# A nanobody against the helical face of a RelE/ParE toxin

A lysine projects from a helix of the target, offering a charged tip and a long hydrocarbon stem beside a patch of nonpolar residues. The target is a type II toxin-antitoxin system RelE/ParE family toxin from Thomasclavelia ramosa, possibly a single domain of it. Every structure and binding change described here is a computational prediction, not an observation.

Target sequence: MDLNYKIEYTDSAINDLNHIVSYLSDYGNPMIITNFKNEIKRSLDNIKFFPKSHTIVFNQHGYDYYKLIIKNYIFIYHIDENNCKIIIFRIFHELEDYQNKLGY

Starting nanobody: QVQLQESGGGLVQAGGSLRLSCTTSGLNSRLYDMSWFRQAPGEEREFVGAINWNGSSTDYADSVKGRFTISRDNAKNTFYLQMNSLKTEDTAVYYCAASIVGMAYEPSEARYWGQGTQVTVSS

Predicted structure:
Amino acid sequence: MDLNYKIEYTDSAINDLNHIVSYLSDYGNPMIITNFKNEIKRSLDNIKFFPKSHTIVFNQHGYDYYKLIIKNYIFIYHIDENNCKIIIFRIFHELEDYQNKLGY
Amino acid sequence: QVQLQESGGGLVQAGGSLRLSCTTSGLNSRLYDMSWFRQAPGEEREFVGAINWNGSSTDYADSVKGRFTISRDNAKNTFYLQMNSLKTEDTAVYYCAASIVGMAYEPSEARYWGQGTQVTVSS
């Protein structure tokens, strides 16, 4: 039985994805974007089953924020247990100082 | 600021054809996969079909395979549903929907929705 956690993205995470996809499209190979989206899908399907299996990187306003690494990118997410939602908060390139950008 | 708008619905005789359009604005077409859903009175929204961001992959509900074709024209920000060999059971409000990671097969997987367009198939 699959737990029915719904994946949601903050507006900031959507902006992060828009920038990443724009960057990837400059390579001219549409397969890069398709492969990236497929890898995201696979990884997010996994955390729907095991949402607390990744490293907690900070706590804010009563939520633990988890780090999920997908390819060269770091997905920061938290879990809204009451509404069965996994909230993708931000997405950073692995070389970015995400802790500094988040103020930690 | 993201908007999806369906058009092309109407009344059509069984066996006939109809083409629905979904015009999008405020979407990065390289990020979003697109789906069609439909809802008959008293029923839940059900999946009709989907197409990935560059049109290389499509999928259809069994009830419409061979009769419906999905396509997209990213230059026009438009996504289509060609419906052939229509049956009275195809009568529904048809919705276009956008999803970020993977084609949406359930309503909860879609991030943005259109307002819907009525398709009525008479016998």

Numbering runs sequentially along each chain, without an antibody scheme. The lysine is the target's Lys37, which forms a salt bridge with the binder's Asp33. Substitutions always belong to the binder, and each trial builds on the running best.

## The nonpolar patch under CDR1 and CDR3

Is the Leu31Tyr and Tyr32Asp variant worth pursuing for binding? No, it is predicted to bind worse. In CDR1, Leu31 rests against the target's Leu17 and makes a backbone hydrogen bond to Lys37, while Tyr32 grazes the target's Ile14 and Lys37. The variant cannot be placed reliably. Either the larger ring or the new charge could be responsible.

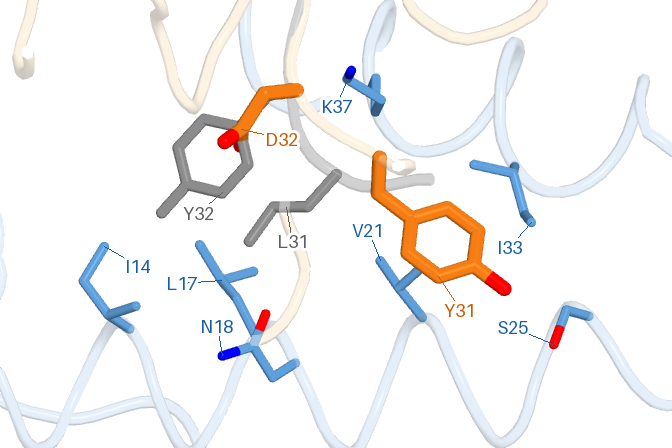
Leu31Tyr and Tyr32Asp, overlaid on the earlier pose near the target's Ile14, Leu17 and Lys37, with old side chains gray, new ones orange and target residues blue. Throughout, dashed lines are the polar contacts of just the one model drawn; the text follows the consensus of the predictions, so the two can differ.

Does Ile100Gln compromise binding? Yes, predicted binding is severely compromised. Ile100, in CDR3, lies against the target's Tyr9 and Ile14, and with glutamine no dependable pose emerges. A polar amide probably suits this greasy surface poorly.

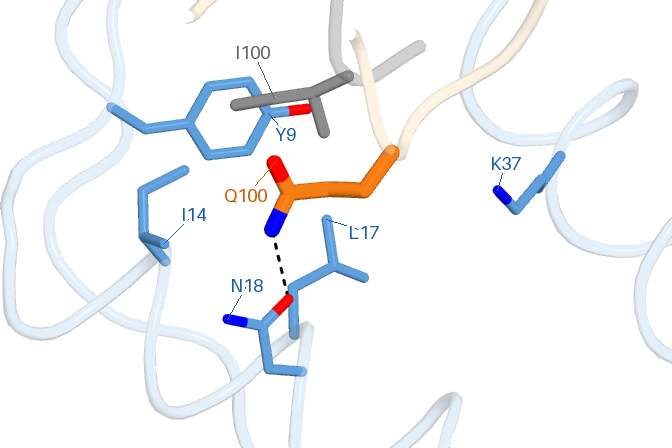
Ile100Gln near the target's Tyr9, Ile14 and Leu17.

Would Leu31Asp hurt how this binder sticks to the target? Yes, it is predicted to hurt badly. The binder's placement becomes uncertain. Aspartate likely gives up the nonpolar contact with the target's Leu17 and puts a charge where shedding water is costly.

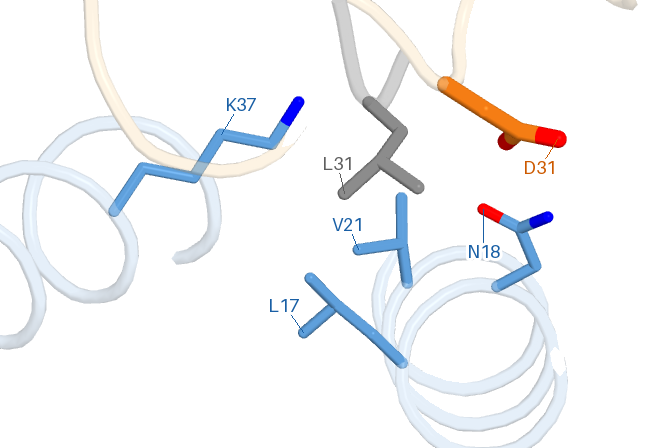
Leu31Asp near the target's Leu17, Asn18 and Lys37.

Does the Arg30Ile variant bind more tightly than the running best? Yes, more tightly in the model. Arg30, in CDR1, touches the target's Ser25 and Ile33. Isoleucine keeps Ile33, trades Ser25 for Val21 and adds a backbone hydrogen bond to Lys37. A compact hydrocarbon seems to match these neighbours better than a long, charged side chain. Arg30Ile is carried forward.

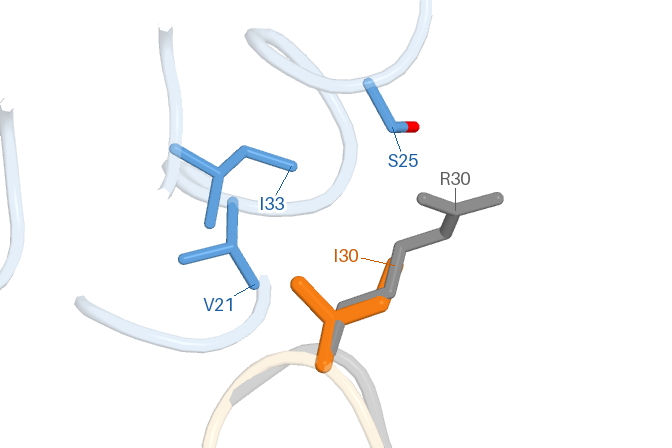
Arg30Ile beside the target's Val21, Ser25 and Ile33.

Do Leu31Trp, Asn54His and Val101Tyr together improve affinity? No, predicted affinity drops sharply. Leu31 nestles against the target's Leu17 and Val21, Val101 in CDR3 meets its Ile40 and Lys41, and Asn54 in CDR2 brushes its Thr34. The variant has no trustworthy pose. The new rings may crowd the interface, but none can be singled out.

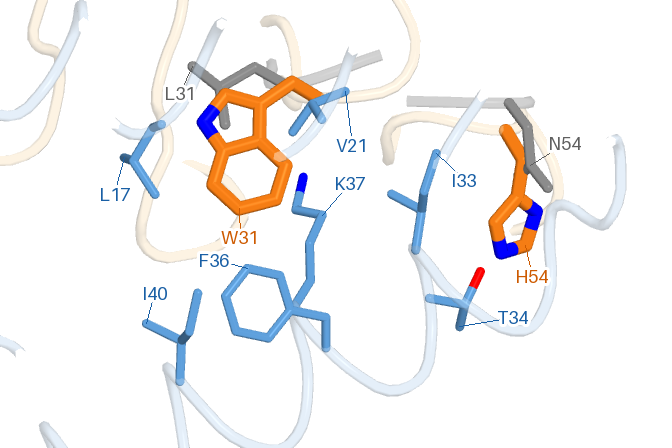
Leu31Trp and Asn54His with the target's Leu17, Val21, Thr34 and Lys37.

## CDR3 beside the target's strand

Is the variant with Asn28Arg, Ser108Tyr and Arg111Trp worth pursuing? No, the model expects weaker binding. In CDR3, Arg111 forms a salt bridge with the target's Asp11, hydrogen-bonds to its Tyr9 backbone and leans on Ile14. Tryptophan offers only packing, against Tyr9, Ile14 and Leu17. Tyr108 adds the target's Glu8 to an existing Lys6 contact, and Arg28 in CDR1 hydrogen-bonds to its Ser25. However, the binder shifts, and its Ile30 and Leu31 lose nonpolar contacts, which may outweigh the gains.

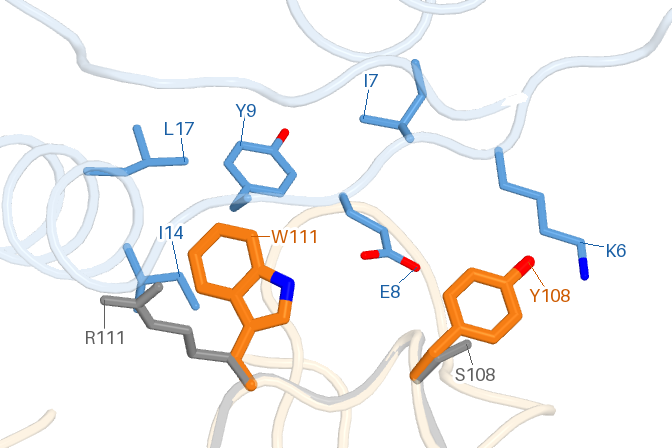
Arg111Trp and Ser108Tyr near the target's Lys6, Glu8, Tyr9 and Ile14, with the old binder overlaid on the new pose.

Do Ile100Trp and Arg111Ser compromise binding? Yes, heavily, according to the prediction. Both original residues contact the target's Tyr9 and Ile14, and the variant finds no reliable placement. Tryptophan may be too bulky and serine too short, but their effects cannot be separated.

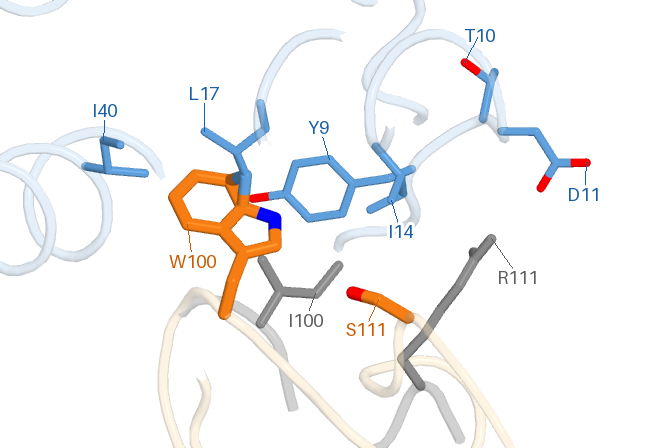
Ile100Trp and Arg111Ser near the target's Tyr9, Asp11 and Ile14.

Would Arg111Glu hurt the binder's hold? Yes, it is expected to hurt. Glutamate loses arginine's salt bridge and hydrogen bond and only skims the target's Ile7 and Tyr9. The binder's Ile100 also slips from the target's Ile14 to Leu17. Repulsion from the target's Asp11 is a plausible cause, and new CDR1 hydrogen bonds to its Asn18 do not compensate.

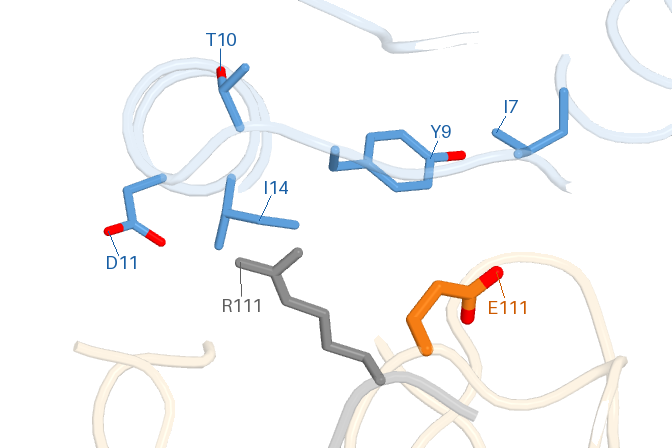
Arg111Glu near the target's Ile7, Tyr9 and Asp11.

## CDR1 along the helices

Does the variant with Ile30Lys, Leu31Thr and Ile100Tyr bind more tightly than the running best? No, far less tightly in the model. Lys30 gives up the target's Val21, Ile33 and Lys37 for Ser25. Thr31 keeps the target's Leu17 and hydrogen-bonds to Asn18 but loses Val21, while Tyr100 loses the target's Tyr9. The combined loss of nonpolar contact probably explains the result.

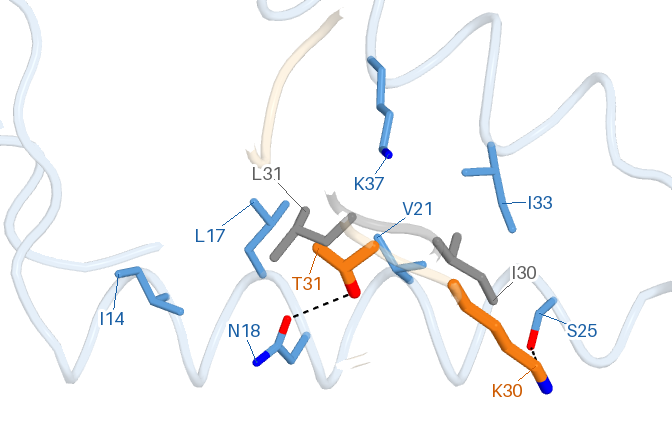
Leu31Thr and Ile30Lys near the target's Leu17, Asn18, Val21 and Ser25.

Does Asn28Phe improve affinity? No, computed affinity falls steeply. Asn28 only brushes the target's Asn18, Val21 and Ser22, yet phenylalanine leaves the pose unresolved. Such light contacts do not explain the size of the effect, though the loop's shape may depend on asparagine.

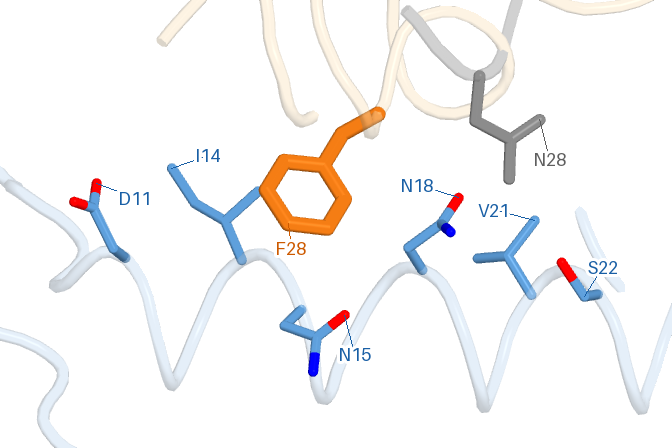
Asn28Phe near the target's Asn18, Val21 and Ser22.

Is Ile30Val worth pursuing? Not for binding, which is predicted to stay about the same. Valine keeps the target's Val21 and Ile33 and adds Ser25, although the backbone hydrogen bond to Lys37 disappears. Either branched hydrocarbon appears adequate. The running best keeps isoleucine.

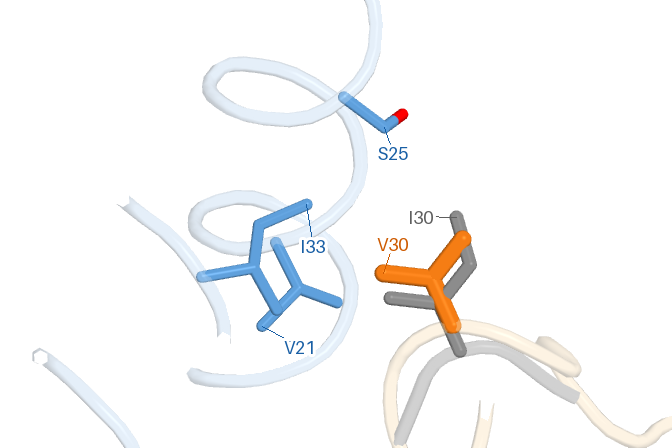
Ile30Val beside the target's Val21, Ser25 and Ile33.

Do Ser29Arg and Arg111Gln compromise binding? No, predicted binding is essentially intact. Position 29 in CDR1 makes no lasting contact either way. Gln111 retains only a contact with the target's Tyr9, so the Asp11 salt bridge is dispensable in this variant. New interactions may compensate: the binder's Asn28 hydrogen-bonds to the target's Asn18, and the binder's Glu109 pairs with the target's Lys41. Neither substitution is kept.

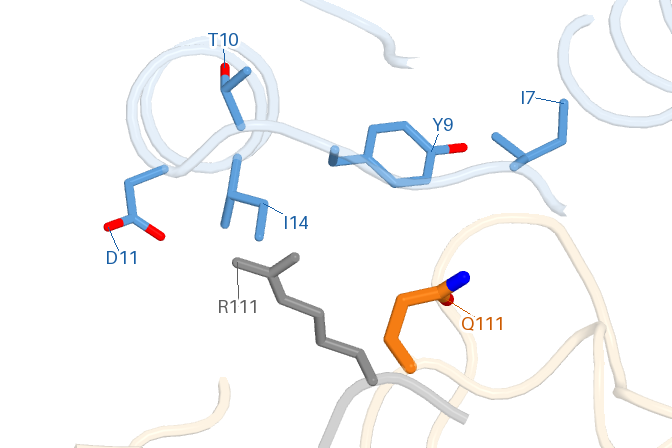
Arg111Gln near the target's Tyr9, Asp11 and Ile14.

Would Asn28Gly with Asp33Gly hurt binding? Yes, the model expects a large loss. The pair removes Asn28's light contacts and Asp33's salt bridge to the target's Lys37, leaving no credible pose. The missing charge, a floppier CDR1 or both could be responsible.

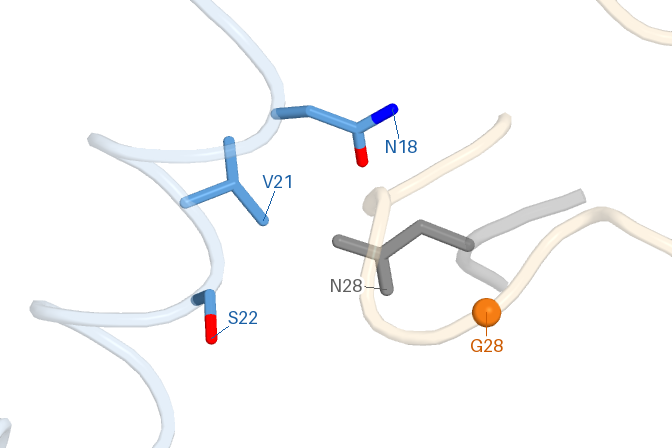
Asn28Gly near the target's Asn18, Val21 and Ser22.

Does the Asn28Asp and Asn54Thr variant bind more tightly than the running best? No, less tightly, by prediction. Asp28 makes no sustained contact, and position 54 exchanges a glancing touch on the target's Thr34 for one on Pro30. These small changes do not clearly explain the decline.

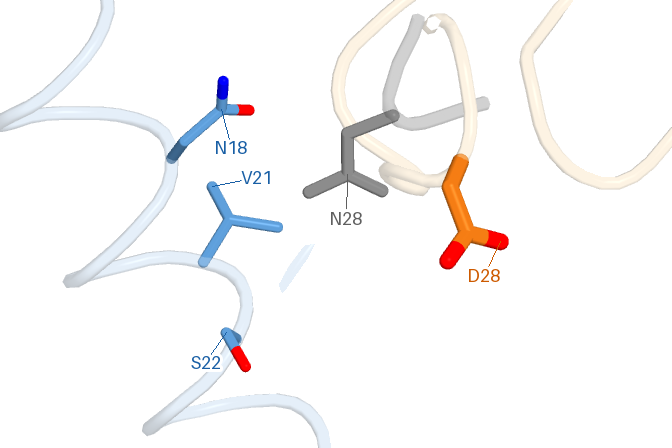
Asn28Asp near the target's Asn18, Val21 and Ser22.

## The central contacts and surrounding loops

Do Tyr32Phe, Ile100Val and Tyr105Arg together improve affinity? Yes, predicted affinity improves. Val100 preserves the contacts with the target's Tyr9 and Ile14. Phe32 still grazes the target's Lys37 but no longer Ile14, and position 105 in CDR3 has no lasting contact before or after. The contacts do not reveal the source of the gain. All three substitutions are carried forward.

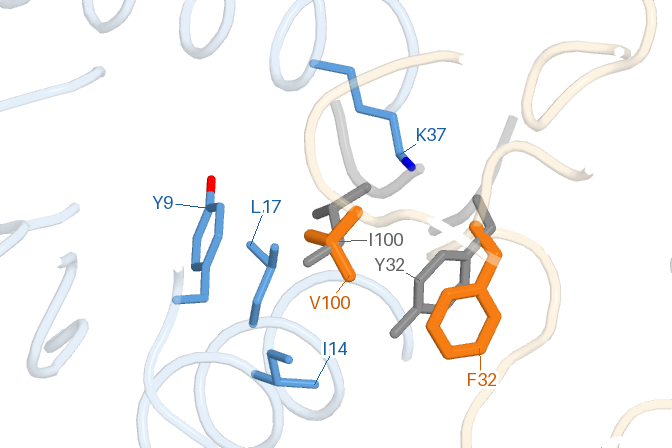
Ile100Val and Tyr32Phe near the target's Tyr9, Ile14 and Lys37.

Is Asn52Ser worth pursuing? Not for binding, which is essentially unchanged in the model. Neither side chain at this CDR2 position holds a contact with the target, consistent with the neutral result. Asparagine stays.

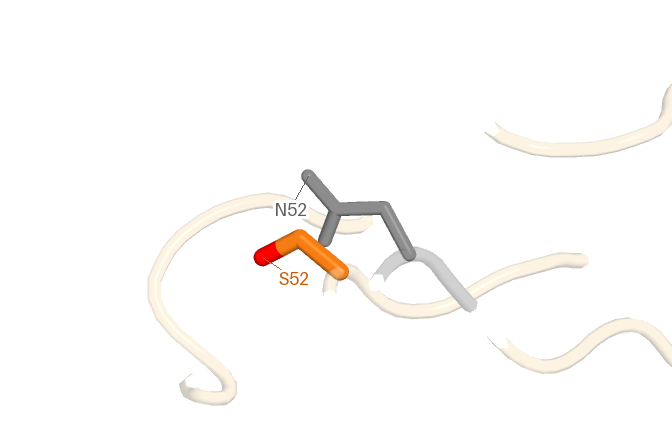
Asn52Ser, with no target residue close enough to be drawn.

Do Ile30Met and Val100Gln compromise binding? Yes, predicted binding suffers greatly. Met30 only skims the target's Val21 and Ile33 and loses the backbone hydrogen bond to Lys37. Gln100 keeps the target's Tyr9 but loses Ile14. Glutamine's earlier showing at this position makes it a likely contributor, though methionine may share the blame.

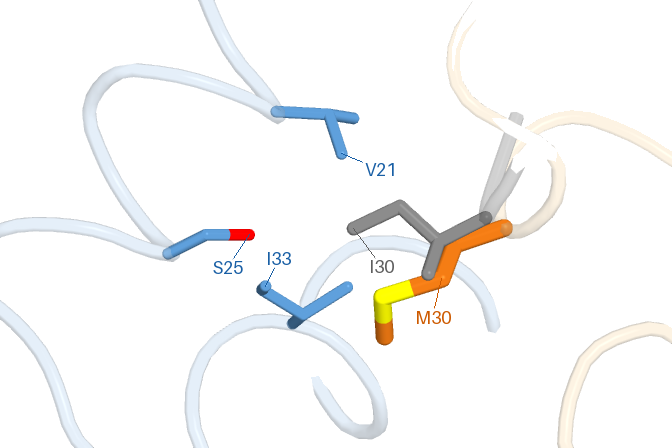
Ile30Met beside the target's Val21, Ser25 and Ile33.

Would Ser99Gly with Glu106Asp hurt binding? No, it should help, according to the model. Neither CDR3 position holds a target contact before or after. However, neighbouring Val100 gains contact with the target's Leu17 and a backbone hydrogen bond to Lys37, while the binder's Ile30 loses its bond to that lysine. The pair may let CDR3 settle more closely. Both are carried forward.

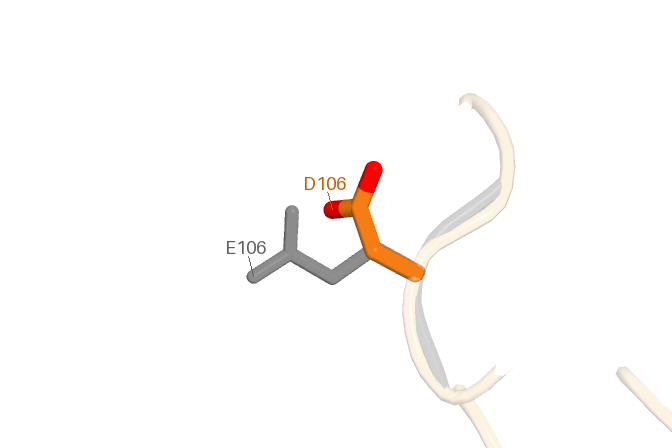
Glu106Asp, with the old binder overlaid on the new pose and no target residue close enough to be drawn.

## What this target wants

The overall best design carries Arg30Ile, Tyr32Phe, Ser99Gly, Ile100Val, Tyr105Arg and Glu106Asp. It is predicted to bind far better than the start, with moderate confidence in the modelled interface.

Final nanobody: QVQLQESGGGLVQAGGSLRLSCTTSGLNSILFDMSWFRQAPGEEREFVGAINWNGSSTDYADSVKGRFTISRDNAKNTFYLQMNSLKTEDTAVYYCAAGVVGMARDPSEARYWGQGTQVTVSS

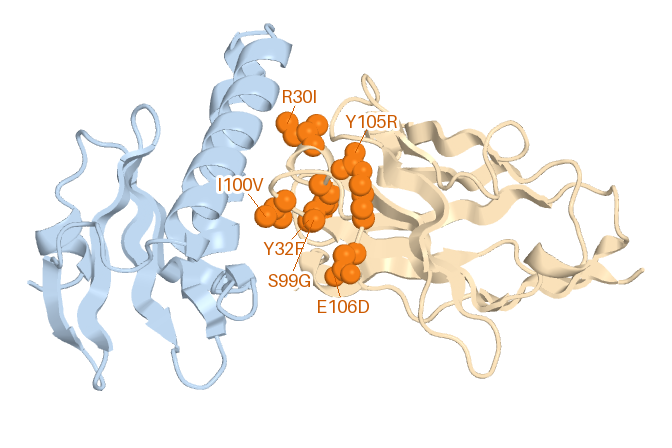
The final complex, with the target pale blue, the binder pale orange and side chains that differ from the start as orange spheres.

The predictions favor compact, branched hydrocarbons over the target's Tyr9, Ile14, Leu17 and Val21: isoleucine or valine at binder positions 30 and 100, and leucine at 31. Variants with charged, polar or aromatic replacements there fare worse, although many carry other substitutions too.

The target's Lys37 is a hub, pairing with the binder's Asp33, hydrogen-bonding to the backbones of Leu31 and Val100, and lying against Trp53. The binder's Trp53 also covers the target's Pro30 and Ile33, and Val101 covers its Ile40. Asp33, Trp53 and Val101 are reasonable to retain, though none is tested alone.

At the edges, the predictions favor the binder's Asn28, which ends up hydrogen-bonded to the target's Asn18 and Ser22, and Arg111 facing the target's Asp11. Glutamine at 111 is tolerated alongside Ser29Arg. The substitutions to avoid most clearly are aspartate at 31, glutamine at 100, phenylalanine at 28 and glutamate at 111, each of which weakens predicted binding on its own.